Client: The target, a VapC family toxin of a type II toxin-antitoxin system from the FCB group, is: MNAFFDSSALVKRYIEEDGRERVINIFEEASAIGVSVICFPEVISAFCRLQREGNLDKPQYERIKGDMIADFEDFFISAITPQVRGCVTRLLETYSLRAMDALHLGSAIEWQTDTFVSGDKRQIIAAQNEGLDVLDVQSE

My starting minibinder is: DEEIIRKSVEAAREVAAKHPKSDLNFIVRRAVKRIIKDLPEEEQYPIYEALFPEILARARKLLAQ

A model of the two together, with the target as the first chain:
């Protein structure tokens, strides 16, 4: 199965927090992994925030950054094409989403993912309404 | 396309040697991406999706030895 990750889900591959085990299982089962072009900088931003908060030291940051860079060699990275931009516009007109949330979801739709992987409730609800199979990485 | 399959299975052996603790799907994803990356971008995902199951099956047998 093909899995598209937003940043909230992908970050859990690299840090210890709720939902990590679910993300690891998806990585073990997926045949293809897709992400938006904005996913890399968003995850780096999350790592830097953890570092500033004292929840990630420098050696840990360097290790997980290296792991993510290596992983991105395997990902299908969705560009912001005219098709993605049109889908994002429709999503923002239809759902209460932030612009970057709609970009992740719109990219997943245009990539025709089998499963959308997210920890964000608003994105999950919107994705389900669009008819996508959704995997919620947060505990419920 | 048997040539892509053979090259990908051989690449999987090399990836597995460099990543001995990695799961099989990681190894095969890395291997297939390496082989197809020079193809036209529009062809990469359709070819990847079509061939991945057979490559995974062959790599599983090869690496179980």
């Amino acid at each position: 199965m093909n899995a598209f990750f937003d940043s909230s889900a992908l970050v859990k591959r690299y840090i210890e927090e709720d939902g990590r085990e679910r993300v690891i299982n998806i990585f073990e089962e997926a045949s293809a992994i897709g992400v938006s072009v904005i996913c890399f900088p968003e995850v780096i931003s999350a790592f830097c925030r953890l570092q500033r908060e004292g929840n990630l030291d420098k050696p840990q940051y360097e290790r997980i950054k290296g792991d993510m860079i290596a992983d991105f060699e395997d990902f299908f990275i969705s560009a912001i094409t005219p098709q993605v931009r049109g889908c994002v516009t429709r999503l923002l007109e239809t759902y209460s989403l932030r612009a970057m949330d709609a970009l992740h979801l719109g990219s997943a739709i245009e990539w025709q993912t089998d499963t959308f992987v997210s920890g964000d409730k608003r994105q999950i609800i919107a994705a389900q309404n669009e008819g996508l199979d959704v995997l919620d990485v947060q505990s419920e | 396309d048997e040539e892509i399959i053979r090259k990908s299975v051989e690449a999987a052996r090399e990836v597995a040697a460099k990543h001995p603790k990695s799961d099989l799907n990681f190894i095969v994803r890395r291997a297939v991406k390496r082989i197809i990356k020079d193809l036209p971008e529009e062809e990469q995902y359709p070819i990847y999706e079509a061939l991945f199951p057979e490559i995974l099956a062959r790599a599983r047998k090869l690496l179980a030895q």

Where does it sit?

Consultant: All structures and binding effects here are computed, not measured. The binder's second helix lies against target residues F27 to I33 and the acidic stretch around D74. Its third helix covers the target's S31, A32, F76 and W111.

Client: The first step changes N to E at position 25, K to P at position 33 and Y to L at position 45. What happens?

Consultant: Predicted affinity falls, and no reliable pose emerges. The original residues hydrogen-bond to the target's E28 backbone, F75 backbone and N2, respectively. Proline may also disrupt the second helix, but no single mutation can be blamed.

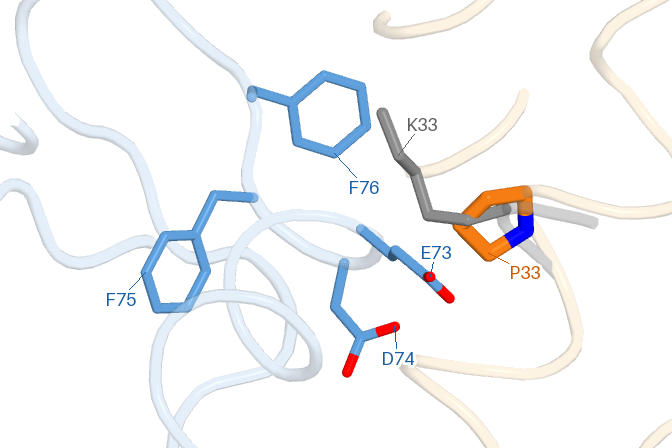
K to P at position 33, overlaid on the earlier pose near target E73 to F76, with the old side chain gray, the new one orange and target residues blue. Only one of the repeated predictions is pictured each time, with dashes for its possible hydrogen bonds; the text follows the consensus of the predictions, so the two can differ.

Client: What about Y to F at position 48?

Consultant: This is predicted to stabilize the complex, making it the best design so far. The ring loses its hydrogen bond to the target's S31 backbone but still rests against S31, A32 and F76. That largely nonpolar patch may suit a ring without a hydroxyl.

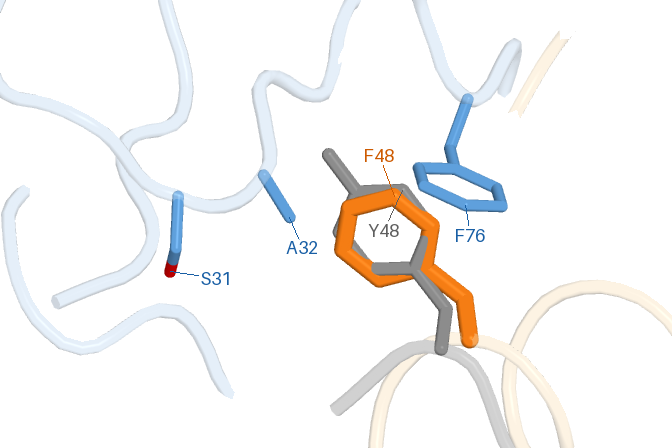
Y to F at position 48, beside target S31, A32 and F76.

Client: And F to W at position 52?

Consultant: Predicted affinity rises, and we keep the mutation. Both rings lie against the target's S31, and the larger may cover it better. Binder N25 also picks up a hydrogen bond to the target's E28 backbone, though some neighboring contacts go.

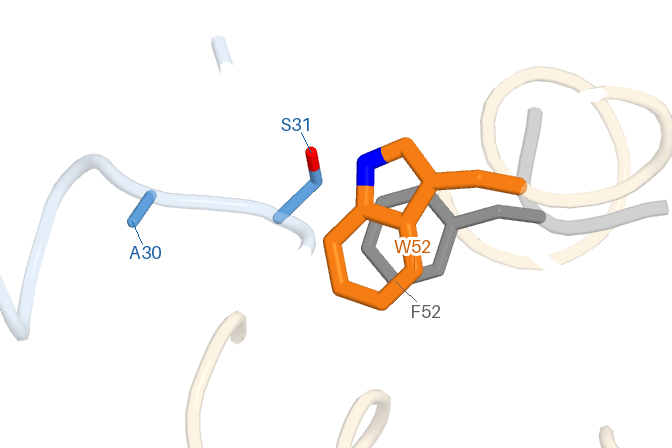
F to W at position 52, beside target A30 and S31.

Client: How does H to F at position 19 fare?

Consultant: It is predicted to destabilize the complex severely, leaving no dependable pose. This binder loop residue has no lasting target contact, so the interface offers no explanation.

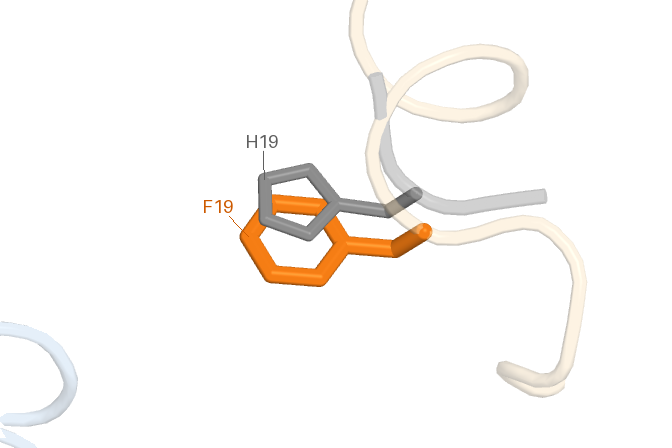
H to F at position 19, with no target residue close enough to draw.

Client: What does F to E at position 26 do?

Consultant: Predicted affinity falls sharply, and the binder's placement becomes uncertain. The ring only grazes the target's D71 and D74. Another negative charge may be hard to accommodate while binder D23 already sits near the target's E28.

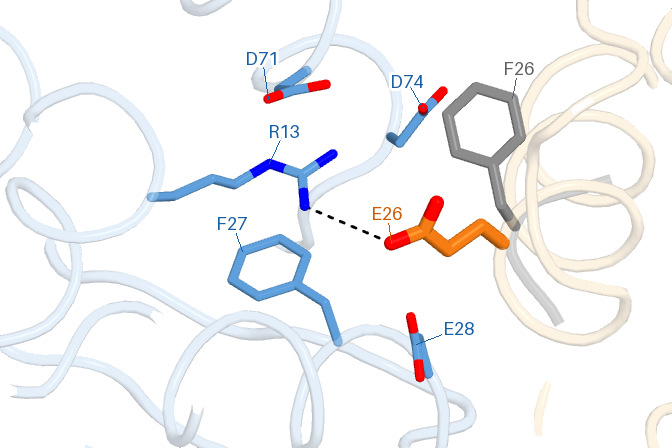
F to E at position 26, with target R13, F27, E28, D71 and D74.

Client: Suppose F to E at position 26 comes with D to S at position 23 and E to Q at position 49?

Consultant: Together they are predicted to stabilize the complex, and all three carry forward. Binder E26 forms a salt bridge with the target's R13, and binder R30 gains one with D71. S23 touches the target's E28 without aspartate's repulsion, while Q49 loses the hydrogen bond to N2. Removing negative charge elsewhere may be what lets E26 work, but the partner mutations' shares cannot be separated.

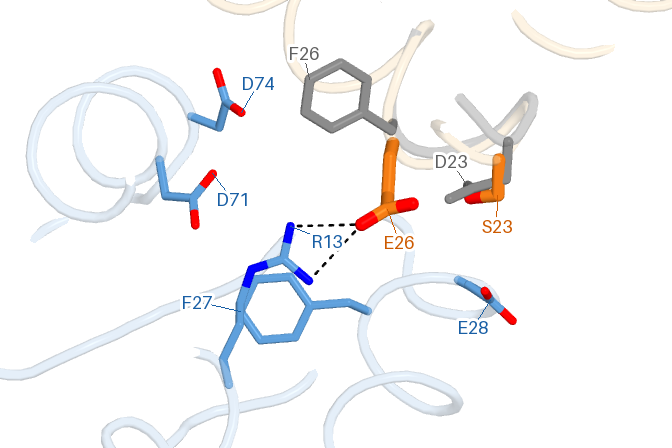
F to E at position 26 and D to S at position 23, with target R13, F27, E28, D71 and D74.

Client: What if we go from W back to F at position 52?

Consultant: Predicted affinity falls, so tryptophan stays. Phenylalanine still meets the target's S31, but binder R29 loses its hydrogen bond to that residue's backbone. The bigger ring may help hold this region in place.

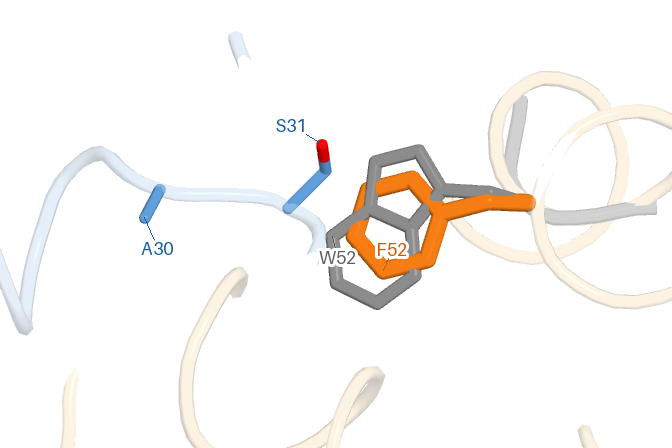
W to F at position 52, beside target A30 and S31.

Client: And N to K at position 25?

Consultant: The mutation is predicted to destabilize the complex, so we drop it. Lysine keeps asparagine's contacts with the target's E29 and adds a salt bridge there. However, binder R29 loses its bond to the target's S31 backbone, which may outweigh an exposed charge pair.

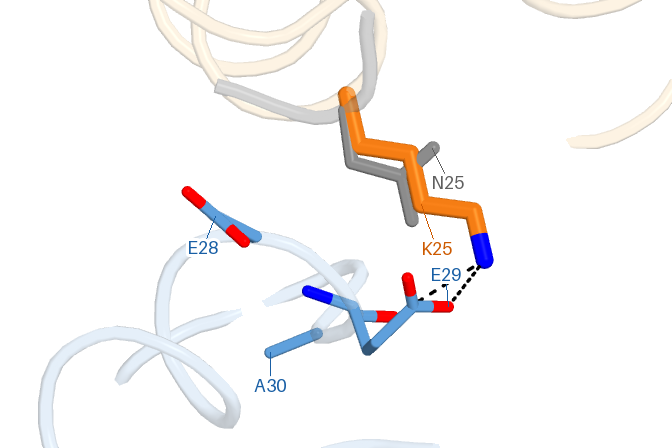
N to K at position 25, beside target E28, E29 and A30.

Client: What about K to R at position 33?

Consultant: Predicted affinity falls, and lysine remains. Both side chains lie against the target's D74 and F76 and hydrogen-bond to the F75 backbone. Arginine even adds a bond to the D74 backbone, so the contacts do not account for the result.

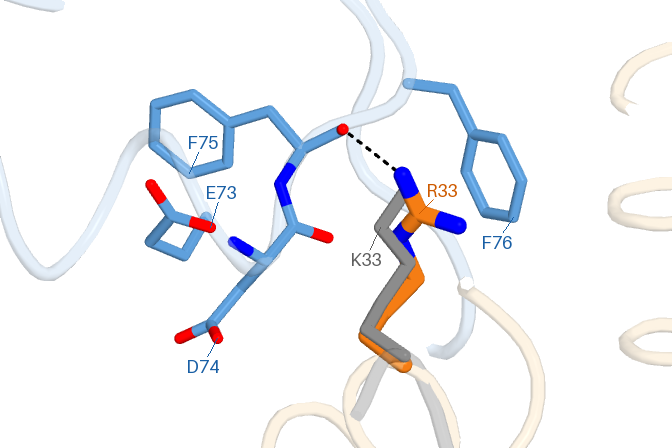
K to R at position 33, beside target E73 to F76.

Client: How about E to N at position 26?

Consultant: That is predicted to destabilize the complex, and we keep glutamate. The shorter, neutral asparagine loses the salt bridge to the target's R13 and only brushes F27 and E28. Pairing with R13 seems worth the cost of sitting near the acidic E28.

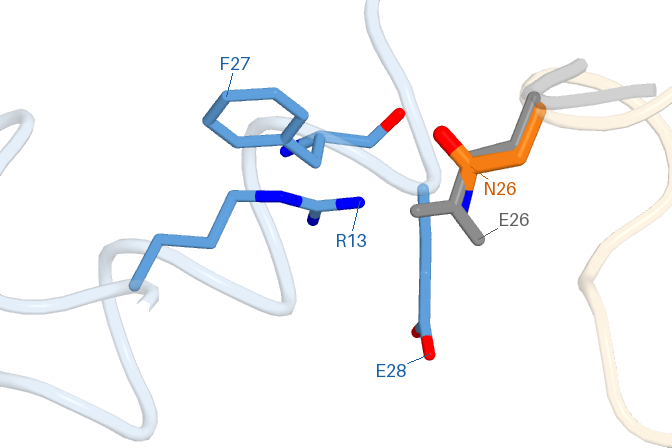
E to N at position 26, with target R13, F27 and E28.

Client: What follows from R to Y at position 30?

Consultant: Predicted affinity falls steeply, with no trustworthy pose, so arginine stays. It forms salt bridges with the target's D71 and D74, which an uncharged ring cannot replace.

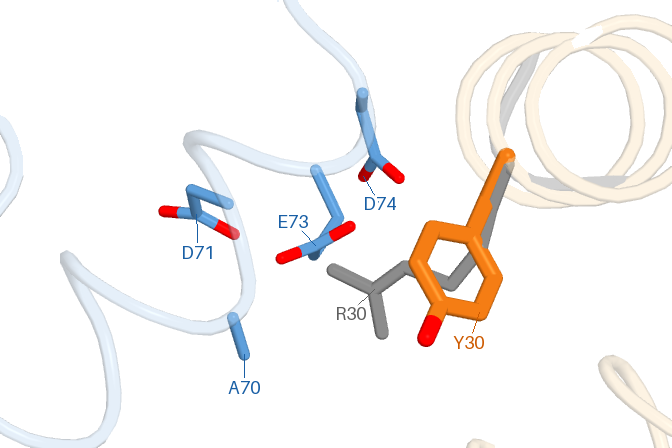
R to Y at position 30, overlaid on the earlier pose near target A70, D71, E73 and D74.

Client: And R to Y at position 29?

Consultant: This is predicted to destabilize the complex greatly, and the pose is unresolved. The arginine, which we retain, touches the target's I33 and hydrogen-bonds to the backbone of F27, A30 and S31. Tyrosine's lone hydroxyl probably cannot reproduce that network.

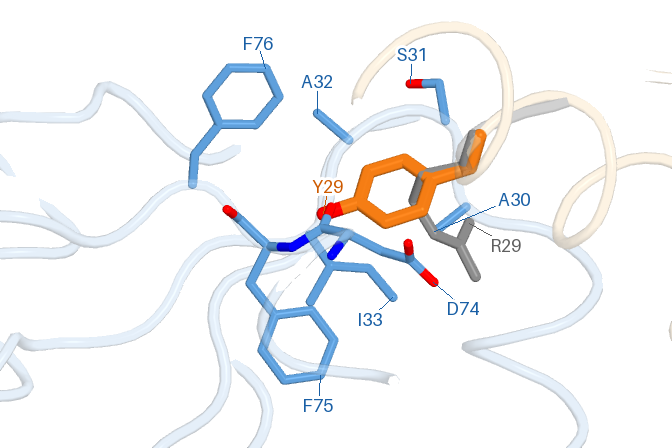
R to Y at position 29, overlaid on the earlier pose near target A30 to I33 and D74 to F76.

Client: What does Y to K at position 45 do?

Consultant: Predicted affinity rises, giving a new best design so far. Lysine preserves the packing against the target's F76 and W111, and trades a hydrogen bond to N2 for one to the W111 backbone. Its long chain plausibly lies along the rings while its amine reaches the carbonyl. Binder N25 also gains contacts with the target's E28 and A30.

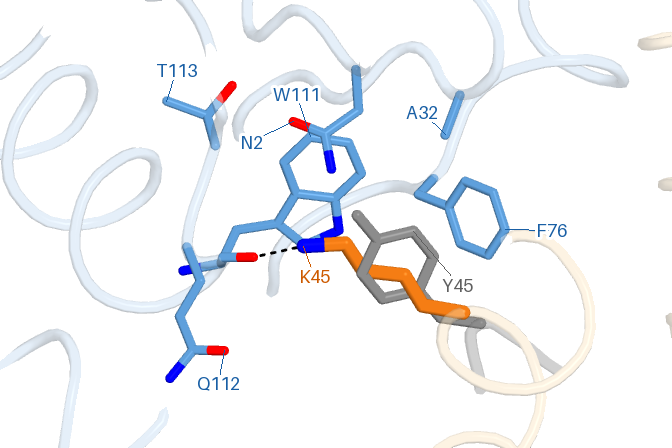
Y to K at position 45, with target N2, A32, F76, W111, Q112 and T113.

Client: What about E to K at position 26, R to K at position 29 and K to Q at position 45 together?

Consultant: The set is predicted to destabilize the complex heavily, yields no credible pose and is discarded. It puts at risk the salt bridge to the target's R13, the backbone bonds around A30 and the bond to W111. Their separate costs are unclear.

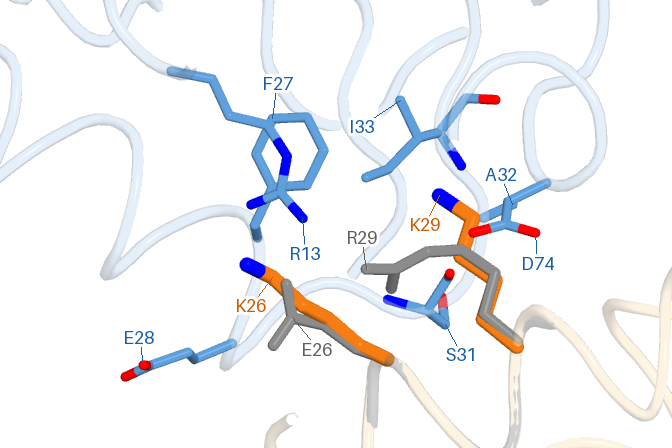
R to K at position 29 and E to K at position 26, overlaid on the earlier pose near target R13, F27, E28, S31 to I33 and D74.

Client: And N to Y at position 25, K to L at position 45 and W to F at position 52?

Consultant: Predicted affinity falls a long way, so none is kept. All three new side chains touch the target, but positions 25 and 45 lose their hydrogen bonds to its backbone, and binder R29 loses its bond to S31. Packing alone apparently cannot compensate, though the damage cannot be assigned to one mutation.

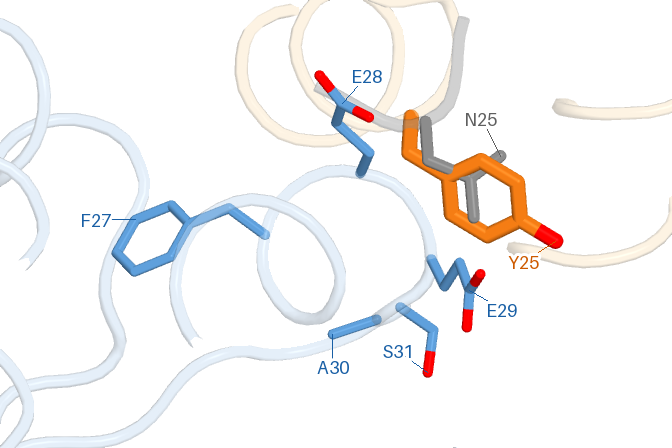
N to Y at position 25, beside target F27 to S31.

Client: What happens with E to K at position 26 alone?

Consultant: It is predicted to destabilize the complex drastically, without a settled pose, and glutamate stays. Reversing the charge probably turns attraction to the target's R13 into repulsion. This mutation could by itself explain the earlier result for the set containing it.

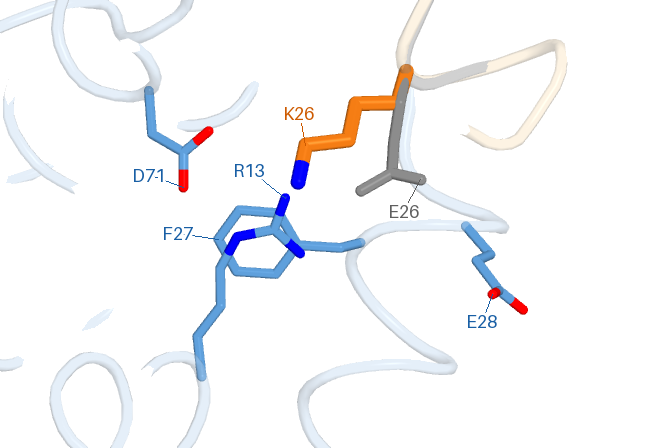
E to K at position 26, overlaid on the earlier pose near target R13, F27, E28 and D71.

Client: How does I to V at position 4 fare?

Consultant: Predicted affinity is essentially unchanged, and we stay with isoleucine. Neither side chain, in the binder's first helix, makes a lasting target contact.

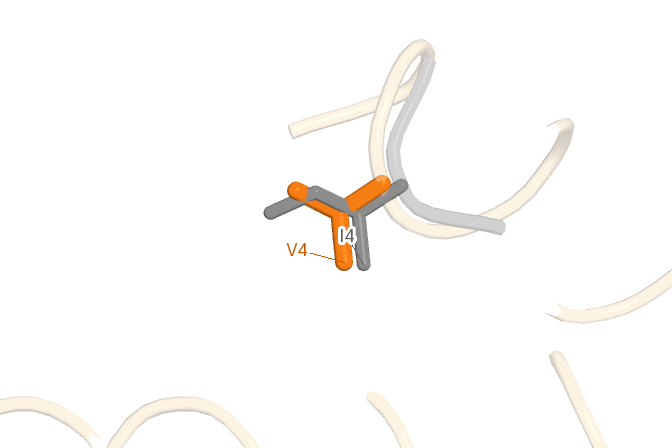
I to V at position 4, with no target residue close enough to draw.

Client: And R to K at position 30?

Consultant: Predicted affinity falls markedly, and no convincing pose remains. Lysine keeps the charge, yet arginine's broad guanidinium group is probably needed to span the target's D71 and D74.

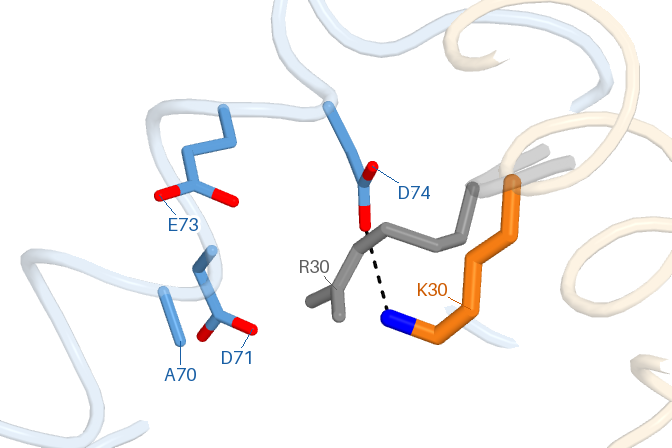
R to K at position 30, overlaid on the earlier pose near target A70, D71, E73 and D74.

Client: Which design comes out best overall?

Consultant: The one carrying S23, E26, K45, F48, Q49 and W52. Its predicted affinity is far above the start's, and its interface is modelled with confidence. Its sequence is: DEEIIRKSVEAAREVAAKHPKSSLNEIVRRAVKRIIKDLPEEEQKPIFQALWPEILARARKLLAQ

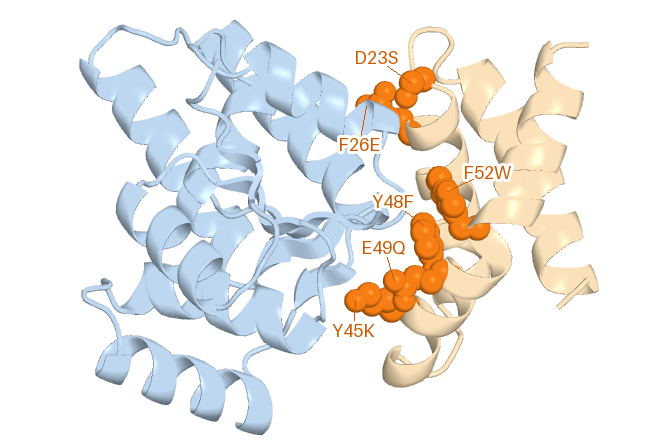
The final complex, with the target pale blue, the binder pale orange and side chains that differ from the start as orange spheres.

Client: So what does this target want from a binder?

Consultant: The predictions favor two arginines in the binder's second helix: R29 for the target backbone at F27, A30 and S31, and R30 for the acids D71 and D74. Binder N25 and K33 add further bonds to the target backbone. Glutamate at position 26 pairs with the target's R13, but is favored only alongside neutral S23 and Q49.

In the third helix, the predictions favor lysine at 45 against the target's F76 and W111, phenylalanine at 48 against S31, A32 and F76, and tryptophan at 52 over S31.

They argue against replacing either arginine, a positive charge at 26, crowding acids near the target's E28, and phenylalanine at loop position 19. Even swaps that conserve charge or add a contact, as at positions 30 and 33, can lower predicted affinity.